Designing an antibody Fv against a Microcystis DUF1830 protein

The target is a DUF1830 domain-containing protein from Microcystis.

Target sequence (residues named without a prefix): MSNATVNQAIINCVYVNSTEKTAILKNNFDLIGQRRERVVEVGEKIFFKAPEWGHLEIFTYEMATMILEDRIPCRELAI

Starting Fv (H: for heavy, L: for light, each numbered sequentially): VH: QVQLVQSGAEVKKPGASVKVSCKASGYTSTSYLMVWVRQAPGQGLEWMGDLIPKRGKAFYSENFKGRVTMTRDTSTSTVYMELSSLRSEDTAVYYCARLDLDDDYSMHWGQGTLVTVSS VL: DIQMTQSPSSLSASVGDRVTITCQASQDISDKLSWYQQKPGKAPKLLIYYADNLQDGVPSRFSGSGSGQDYTLTISSLQPEDFATYYCLQDKMVPWTFGQGTKLEIK

The two are predicted to dock like this:
């Protein structure tokens, strides 16, 4: 945590679930005060913070099986 | 001091298009949304959509999809909302508002632009 | 779409009164609710964001509360300049939707 922590800018991001299914979002980063996983309902618009190097994985369920739908660099969701 | 100045009132005929501008000044932040809201005479407020000026990405209300286009000109700090295929029920005051998300949630509004659609 | 229902639609009150205005969402909006004040001929002004946070420059007599589907704007001691129409807005789900407004008249 000490000297290995990169002093990267934290960016504000937006995600809208424009799919027809509930999405489960998983971060590849940890930020204090934010969940690593969150459920985003169809049509929900969320704001979140991320490091510039962060990635967001989008999962949905298909017949009780969790499917990875997309992996998005947080830079592409930046405000 | 921060300010949003919108273009002047317009009178249009049904079927025409209108493009309203919103110029920002006095801002130093680059992490913000430009929100468009309209208000028909004597009525409440209606969200039309919002734009991320930095990336040119817009999110539209489905009530307006196909008729609304939001764009920006970063060199002049100006955003635009264009509404096509105008109808009499599009008569309203159109507002732009800047939503800053840096440390706090803060919002500043333009003065509004009256668009009148009459035959 | 999430419907936002404000109550009352209008009310009259005297200077110094405590006023409450409520906003009910048709489903849980997880505190993603803001309150706006609008005076005739003017743009709306943000008062409260995320249910209970006071915007900078807004008098402390304004406060917000609530959670889930039910939210309240309170003016603790009504002033003459508080004559206006008040709107709530949910920004959890697209499309973002406003309540129909509450017109506050000063006796």
């Amino acid at each position: 945590m000490s000297n290995a922590t990169v002093n990267q800018a934290i960016i504000n991001c937006v995600y809208v679930n424009s799919t027809e299914k509930t999405a489960i979002l998983k971060n590849n980063f940890d930020l204090i005060g934010q969940r690593r996983e969150r459920v985003v309902e169809v049509g929900e618009k969320i704001f979140f913070k991320a490091p510039e190097w962060g990635h967001l994985e989008i999962f949905t369920y298909e017949m009780a099986t969790m499917i990875l739908e997309d992996r998005i660099p947080c830079r592409e969701l930046a405000i | 001091q921060v300010q949003l100045v919108q273009s002047g009132a317009e009178v249009k005929k049904p079927g025409a298009s209108v493009k309203v501008s919103c110029k920002a000044s006095g801002y130093t932040s680059t992490s913000y949304l430009m929100v468009w809201v309209r208000q028909a005479p004597g009525q409440g407020l209606e969200w039309m959509g919002d734009l991320i000026p930095k990336r040119g990405k817009a999110f539209y209300s489905e009530n307006f999809k196909g008729r609304v286009t939001m764009t920006r000109d970063t060199s002049t700090s100006t955003v635009y909302m264009e509404l096509s295929s105008l109808r009499s029920e599009d008569t309203a005051v159109y507002y732009c508002a800047r939503l800053d998300l840096d440390d706090d949630y803060s919002m500043h509004w333009g003065q509004g632009t009256l668009v009148t659609v009459s035959s | 779409d999430i419907q936002m229902t404000q109550s009352p639609s209008s009310l009259s009150a005297s200077v110094g009164d405590r006023v409450t205005i409520t906003c009910q969402a048709s489903q849980d909006i997880s505190d993603k609710l803001s309150w706006y004040q609008q005076k005739p001929g003017k743009a709306p002004k943000l008062l409260i964001y995320y249910a209970d946070n006071l915007q900078d420059g807004v008098p402390s007599r304004f406060s917000g509360s609530g959670s889930g589907q039910d939210y309240t704007l309170t003016i603790s001691s009504l002033q003459p300049e508080d004559f206006a129409t008040y709107y709530c807005l949910q920004d959890k789900m697209v499309p973002w939707t406003f309540g129909q407004g509450t017109k506050l008249e000063i006796k």

Every structure and outcome here comes from computation, and none from measurement.

1. H:I52Y puts a tyrosine in CDR-H2, where H:Ile52 rests against the target's Ile79. The variant is a far poorer predicted binder than the starting design, which remains the current lead. No reliable pose emerges, so there are no new contacts to inspect, but the ring may be too bulky for this spot.

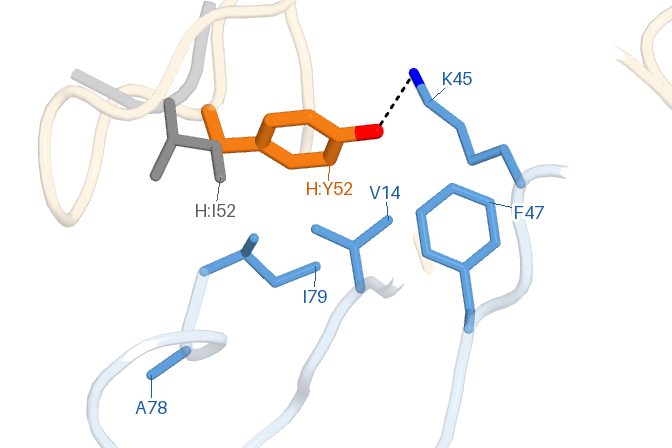
H:I52Y, with the old side chain gray, the new one orange and target residues, including Phe47 and Ile79, blue. Here and below, any dashes link polar atoms that lie close in one sampled model; the text follows the consensus of the predictions, so the two can differ.

2. H:R55E comes paired with H:L101S. H:Arg55 in CDR-H2 lies along Glu76, Leu77 and Ala78 and hydrogen-bonds to the backbone of Glu76 and Ala78, while H:Leu101 in CDR-H3 touches Phe47. Predicted binding is much weaker, and both replacements are dropped. The Fv cannot be placed with confidence. Losing the arginine's hydrogen-bond donors, the leucine's nonpolar surface or both could be responsible.

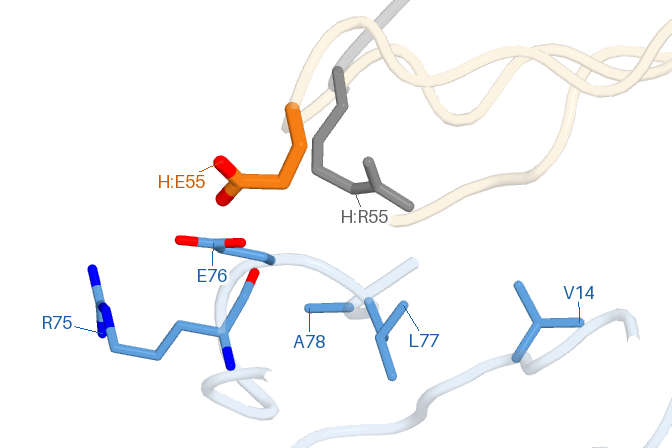
H:R55E beside Arg75, Glu76, Leu77 and Ala78.

3. In CDR-L3, L:W96E replaces a tryptophan that leans on Lys45, a strand residue of the target. Predicted affinity is higher, and this becomes the current lead. L:Glu96 forms a salt bridge with Lys45, suggesting that the lysine prefers an opposite charge to an aromatic ring. Elsewhere, H:Leu33 and H:Leu101 now reach Ile79, and L:Lys32 hydrogen-bonds to the Lys45 backbone.

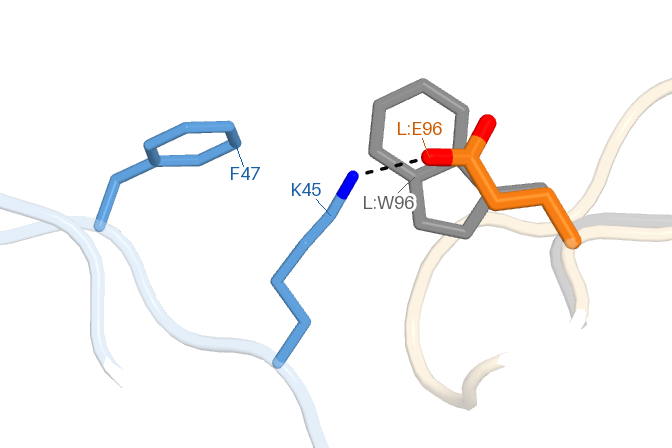
L:W96E with Lys45 and Phe47.

4. H:M107E changes a CDR-H3 methionine that has no lasting contact with the target. Predicted binding is essentially unchanged, so the methionine stays. The glutamate finds no partner either, probably because the position lies too far from the target.

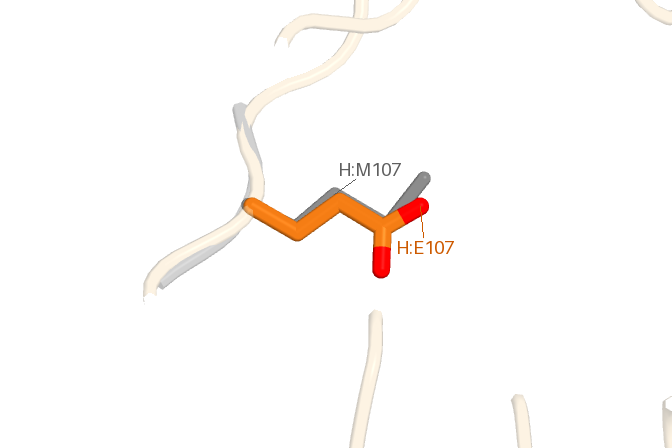
H:M107E, with no target residue near enough to draw.

5. H:L33N swaps the CDR-H1 leucine touching Phe47 and Ile79 for asparagine. The variant underperforms badly in silico and is set aside. H:Asn33 only grazes Ile79 and loses Phe47. Although similar in size to leucine, its polar side chain is likely a poor match for these two hydrophobic residues.

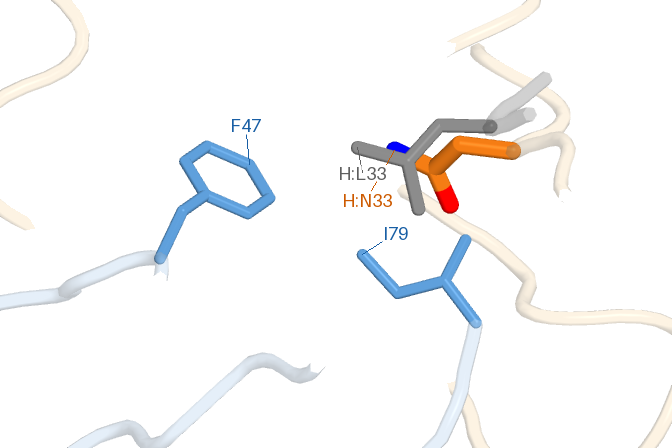
H:L33N with Phe47 and Ile79.

6. L:K92Y alters a CDR-L3 lysine that sits against Glu44 and shares a backbone-to-backbone hydrogen bond with Lys45. Predicted affinity holds about level, and the current lead stands. L:Tyr92 keeps both contacts and adds a hydrogen bond to Glu44, while L:Lys32 loses its bond to the Lys45 backbone. The gain and loss may cancel, and a main-chain bond can often survive a change of side chain.

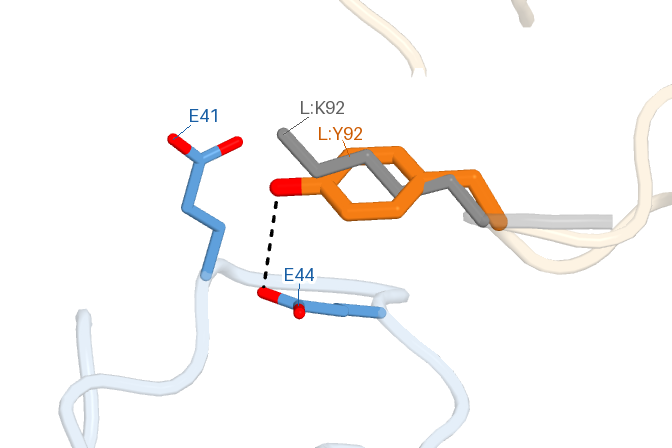
L:K92Y near Glu41 and Glu44.

7. H:D50S and H:D103T remove two negative charges. H:Asp50 in CDR-H2 forms a salt bridge with Lys45, whereas H:Asp103 in CDR-H3 has no regular partner on the target. The result is a better predicted binder, and both replacements are carried forward. Neither new residue keeps hold of the target, but L:Asp91 now pairs with Lys45. That may make up for the lost bridge, though the contacts do not explain a net gain.

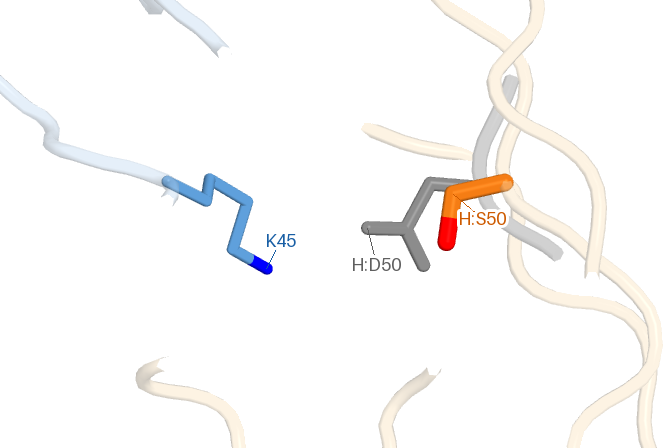
H:D50S next to Lys45.

8. H:L33I reshapes the leucine lying on Phe47 and Ile79, and L:D91I replaces the CDR-L3 aspartate now paired with Lys45. Together they are predicted to destabilize the complex severely, so neither is kept. H:Ile33 retains only Phe47, and L:Ile91 hardly reaches Lys45. Other contacts shift too: H:Tyr105 meets Phe47, for example, while H:Lys54 and L:Lys32 lose hydrogen bonds to the target's backbone. The cost could come from isoleucine's different branching, the missing charge or both.

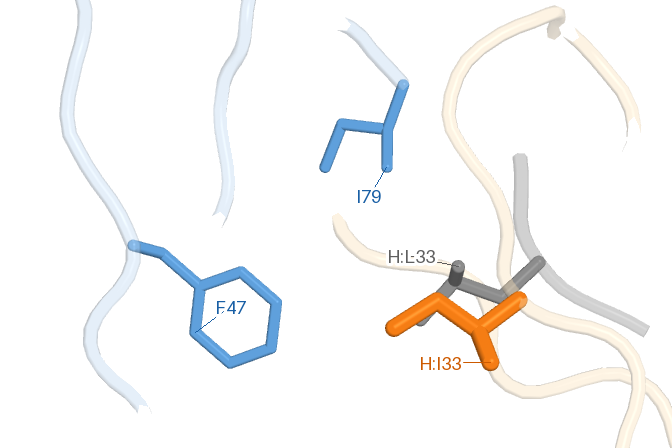
H:L33I with Phe47 and Ile79.

9. H:S31Y is combined with L:K92D. H:Ser31 in CDR-H1 nestles against Asn12, hydrogen-bonding to it and to the Ile79 backbone, while L:Lys92 contacts Glu44 and the Lys45 backbone. Predicted affinity is far lower, and the pair is discarded. With no trustworthy pose, the cause is uncertain. Tyrosine might crowd a site suited to serine, and aspartate might repel Glu44.

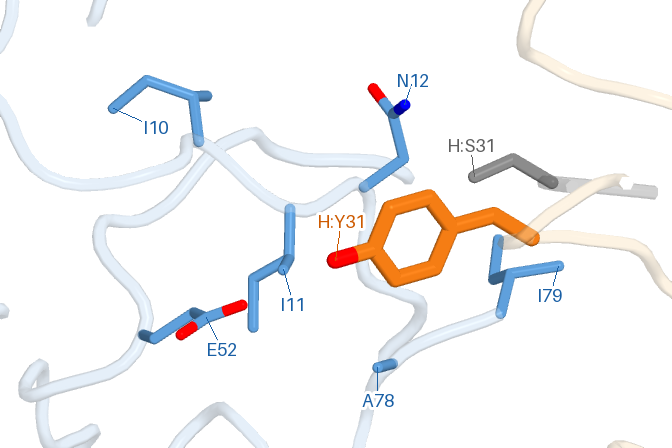
H:S31Y among target residues including Asn12, Ala78 and Ile79.

10. This variant makes three replacements: H:S50D, H:L101F and L:P95E. H:Leu101 touches Phe47 and Ile79, while neither H:Ser50 nor CDR-L3's L:Pro95 consistently meets the target. It outperforms the current lead in silico and takes its place. H:Phe101 covers Asn12 as well as Phe47 and Ile79, H:Asp50 takes the Lys45 salt bridge back from L:Asp91, and L:Glu95 has no stable contact. In addition, L:Lys32 pairs with Glu44 and L:Glu96 settles against Lys45. Broader packing by the ring is a plausible contributor, but this variant cannot separate the three.

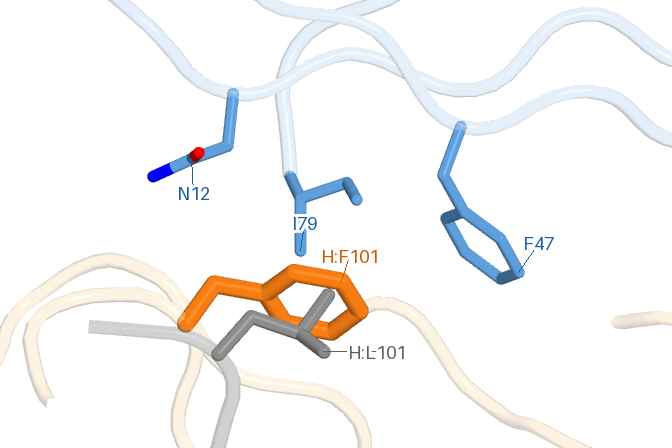
H:L101F with Asn12, Phe47 and Ile79.

11. L:Y50R places arginine in CDR-L2, where the tyrosine just brushes Phe47. The variant is a comparable predicted binder and is not adopted. L:Arg50 makes no persistent contact, suggesting that the tyrosine's glancing touch is worth little.

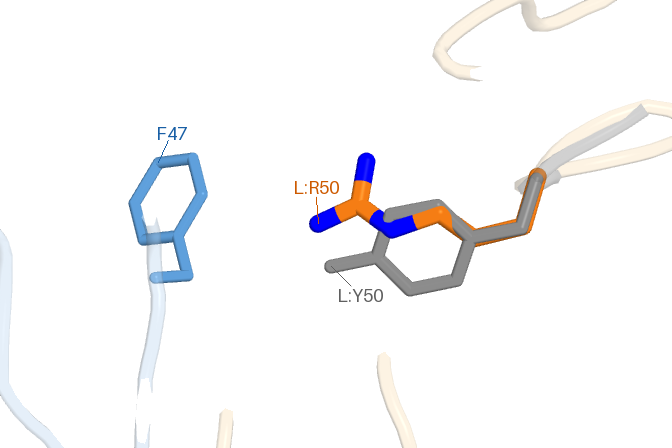
L:Y50R near Phe47.

12. L:K32E, L:M93K and L:E96R redistribute charge on the light chain. L:Lys32 in CDR-L1 engages Glu44 and the Lys45 backbone, L:Met93 in CDR-L3 lies over Gly43 and Glu44, and L:Glu96 pairs with Lys45. Predicted binding is weaker, leaving the current lead in place. L:Glu32 lets go of the target, and L:Arg96 brings a positive charge close to Lys45. L:Lys93 preserves the packing and adds a hydrogen bond to the Val42 backbone. The two charge reversals are the likeliest burden, perhaps softened by new salt bridges from L:Asp91 to Lys45 and from L:Lys92 to Glu44.

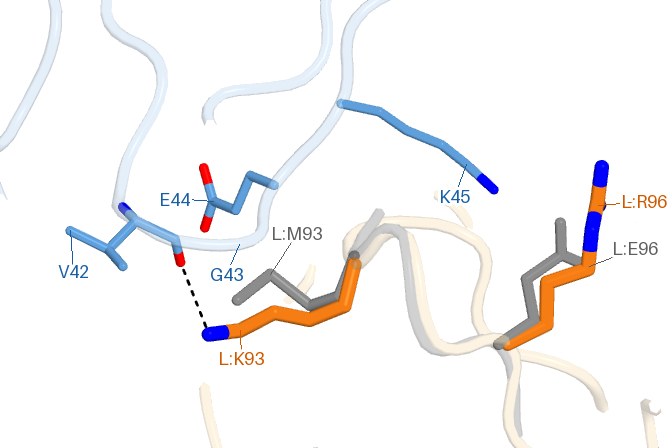
L:M93K and L:E96R with Val42, Gly43, Glu44 and Lys45.

13. H:F101L and L:E96W restore two starting residues, replacing the ring on Asn12, Phe47 and Ile79 and the glutamate paired with Lys45. This is a much poorer predicted binder, and neither reversion is retained. H:Leu101 reaches only Phe47, and L:Trp96 merely skims Lys45. H:Ser31 and H:Leu33 also lose Ile79, and L:Lys32 loses its backbone bond. Both the hydrophobic packing and the charge pairing appear to suffer, in unknown proportions.

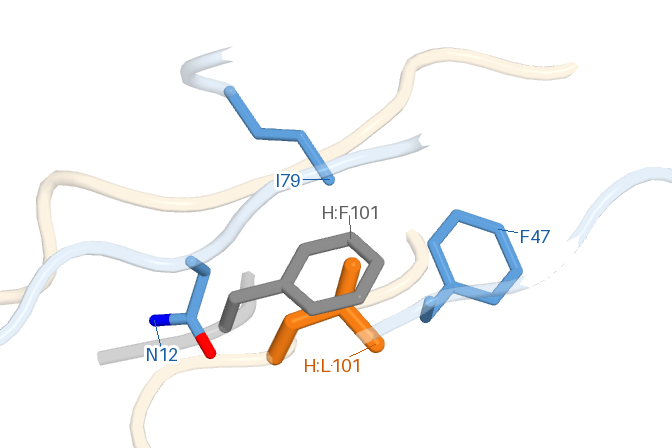
H:F101L with Asn12, Phe47 and Ile79.

14. L:K32Y and L:K92Y replace two lysines that each contact Glu44 and the Lys45 backbone, with L:Lys32 supplying the salt bridge. Predicted affinity is sharply lower, so both lysines stay. The modelling yields no dependable pose. Because L:K92Y alone is neutral in variant 6, suspicion falls on L:K32Y or on the combination, which adds two bulky rings and takes both positive charges away from Glu44.

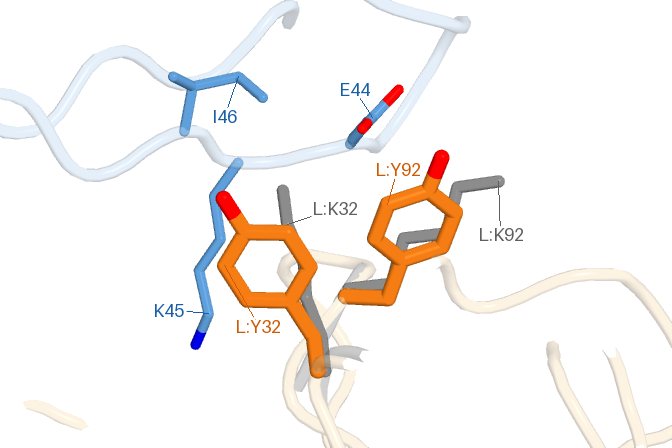
L:K92Y and L:K32Y laid onto the earlier design's pose, with Glu44, Lys45 and Ile46.

15. H:R55Y exchanges the arginine that rests on Glu76 and Leu77 and hydrogen-bonds to the backbone of Glu76 and Ala78. The replacement is predicted to destabilize the complex and is left out. H:Tyr55 instead bonds to the Arg75 backbone and touches Ala78. Arginine, with its flexible reach and several donors, probably serves the carbonyls at this helix end better than a single hydroxyl can.

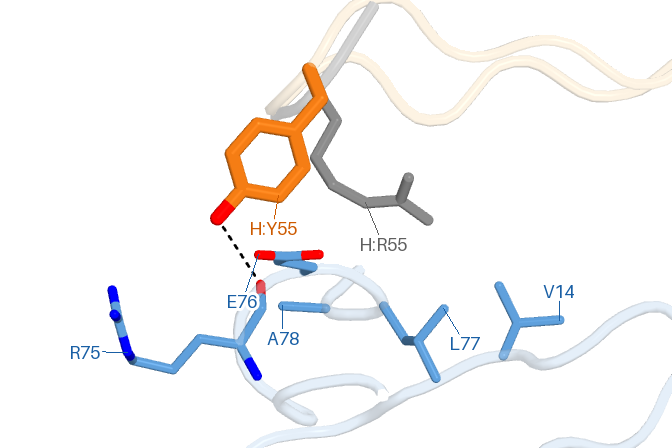
H:R55Y beside Arg75, Glu76, Leu77 and Ala78.

16. H:D50S, now on its own, removes the heavy-chain aspartate paired with Lys45. Predicted binding stays about the same, and the current lead keeps its aspartate. H:Ser50 has no sustained contact, so this salt bridge seems dispensable, perhaps because L:Glu96 already pairs with the lysine. By inference, the gains in variants 7 and 10 owe more to their other replacements.

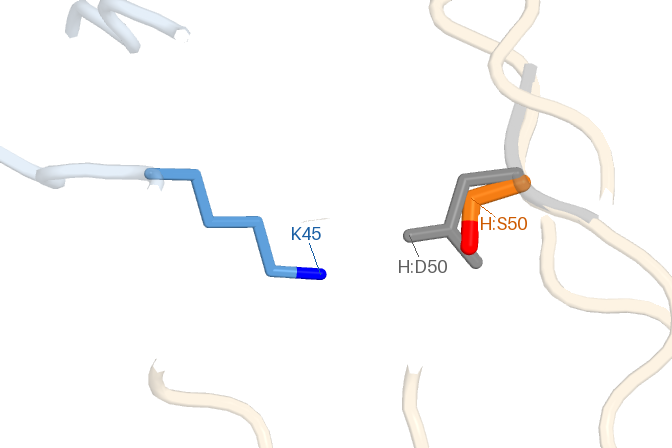
H:D50S with Lys45.

The best design overall is variant 10, a far better predicted binder than the start, with a confidently modelled interface. It carries H:L101F, H:D103T, L:P95E and L:W96E.

Final sequences: VH: QVQLVQSGAEVKKPGASVKVSCKASGYTSTSYLMVWVRQAPGQGLEWMGDLIPKRGKAFYSENFKGRVTMTRDTSTSTVYMELSSLRSEDTAVYYCARLDFDTDYSMHWGQGTLVTVSS VL: DIQMTQSPSSLSASVGDRVTITCQASQDISDKLSWYQQKPGKAPKLLIYYADNLQDGVPSRFSGSGSGQDYTLTISSLQPEDFATYYCLQDKMVEETFGQGTKLEIK

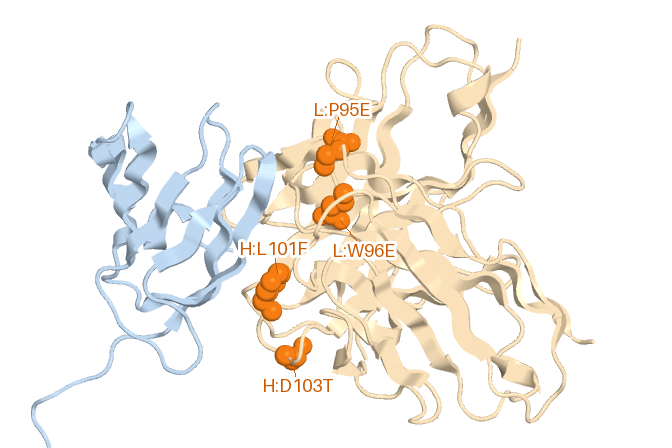
The final complex, with the target pale blue, the binder pale orange and side chains that differ from the start as orange spheres.

Around the target's Glu44 and Lys45, the predictions favor complementary charges. The clearest case is L:Glu96 facing Lys45, the only replacement to improve predicted binding by itself. A positive L:Lys32 near Glu44 also looks useful, though that evidence comes from combined replacements. Alongside them, L:Lys92 and L:Val94 hold the target's strand through main-chain hydrogen bonds.

On Phe47 and Ile79, the predictions favor hydrophobic side chains that fit closely: H:Leu33, H:Ile52 and probably H:Phe101. At the edge of that patch they favor hydrogen-bond donors, with the long H:Arg55 reaching the helix end and, more tentatively, the small H:Ser31 beside Asn12.

The replacements to avoid, as modelled, are a polar side chain for H:Leu33 and tyrosine for H:Ile52 or H:Arg55. Putting like charges beside Glu44 or Lys45, or removing both lysines near Glu44, also looks unfavorable. H:Asp50, H:Met107, L:Tyr50 and L:Lys92 each tolerate the one replacement tried there alone, with no predicted gain.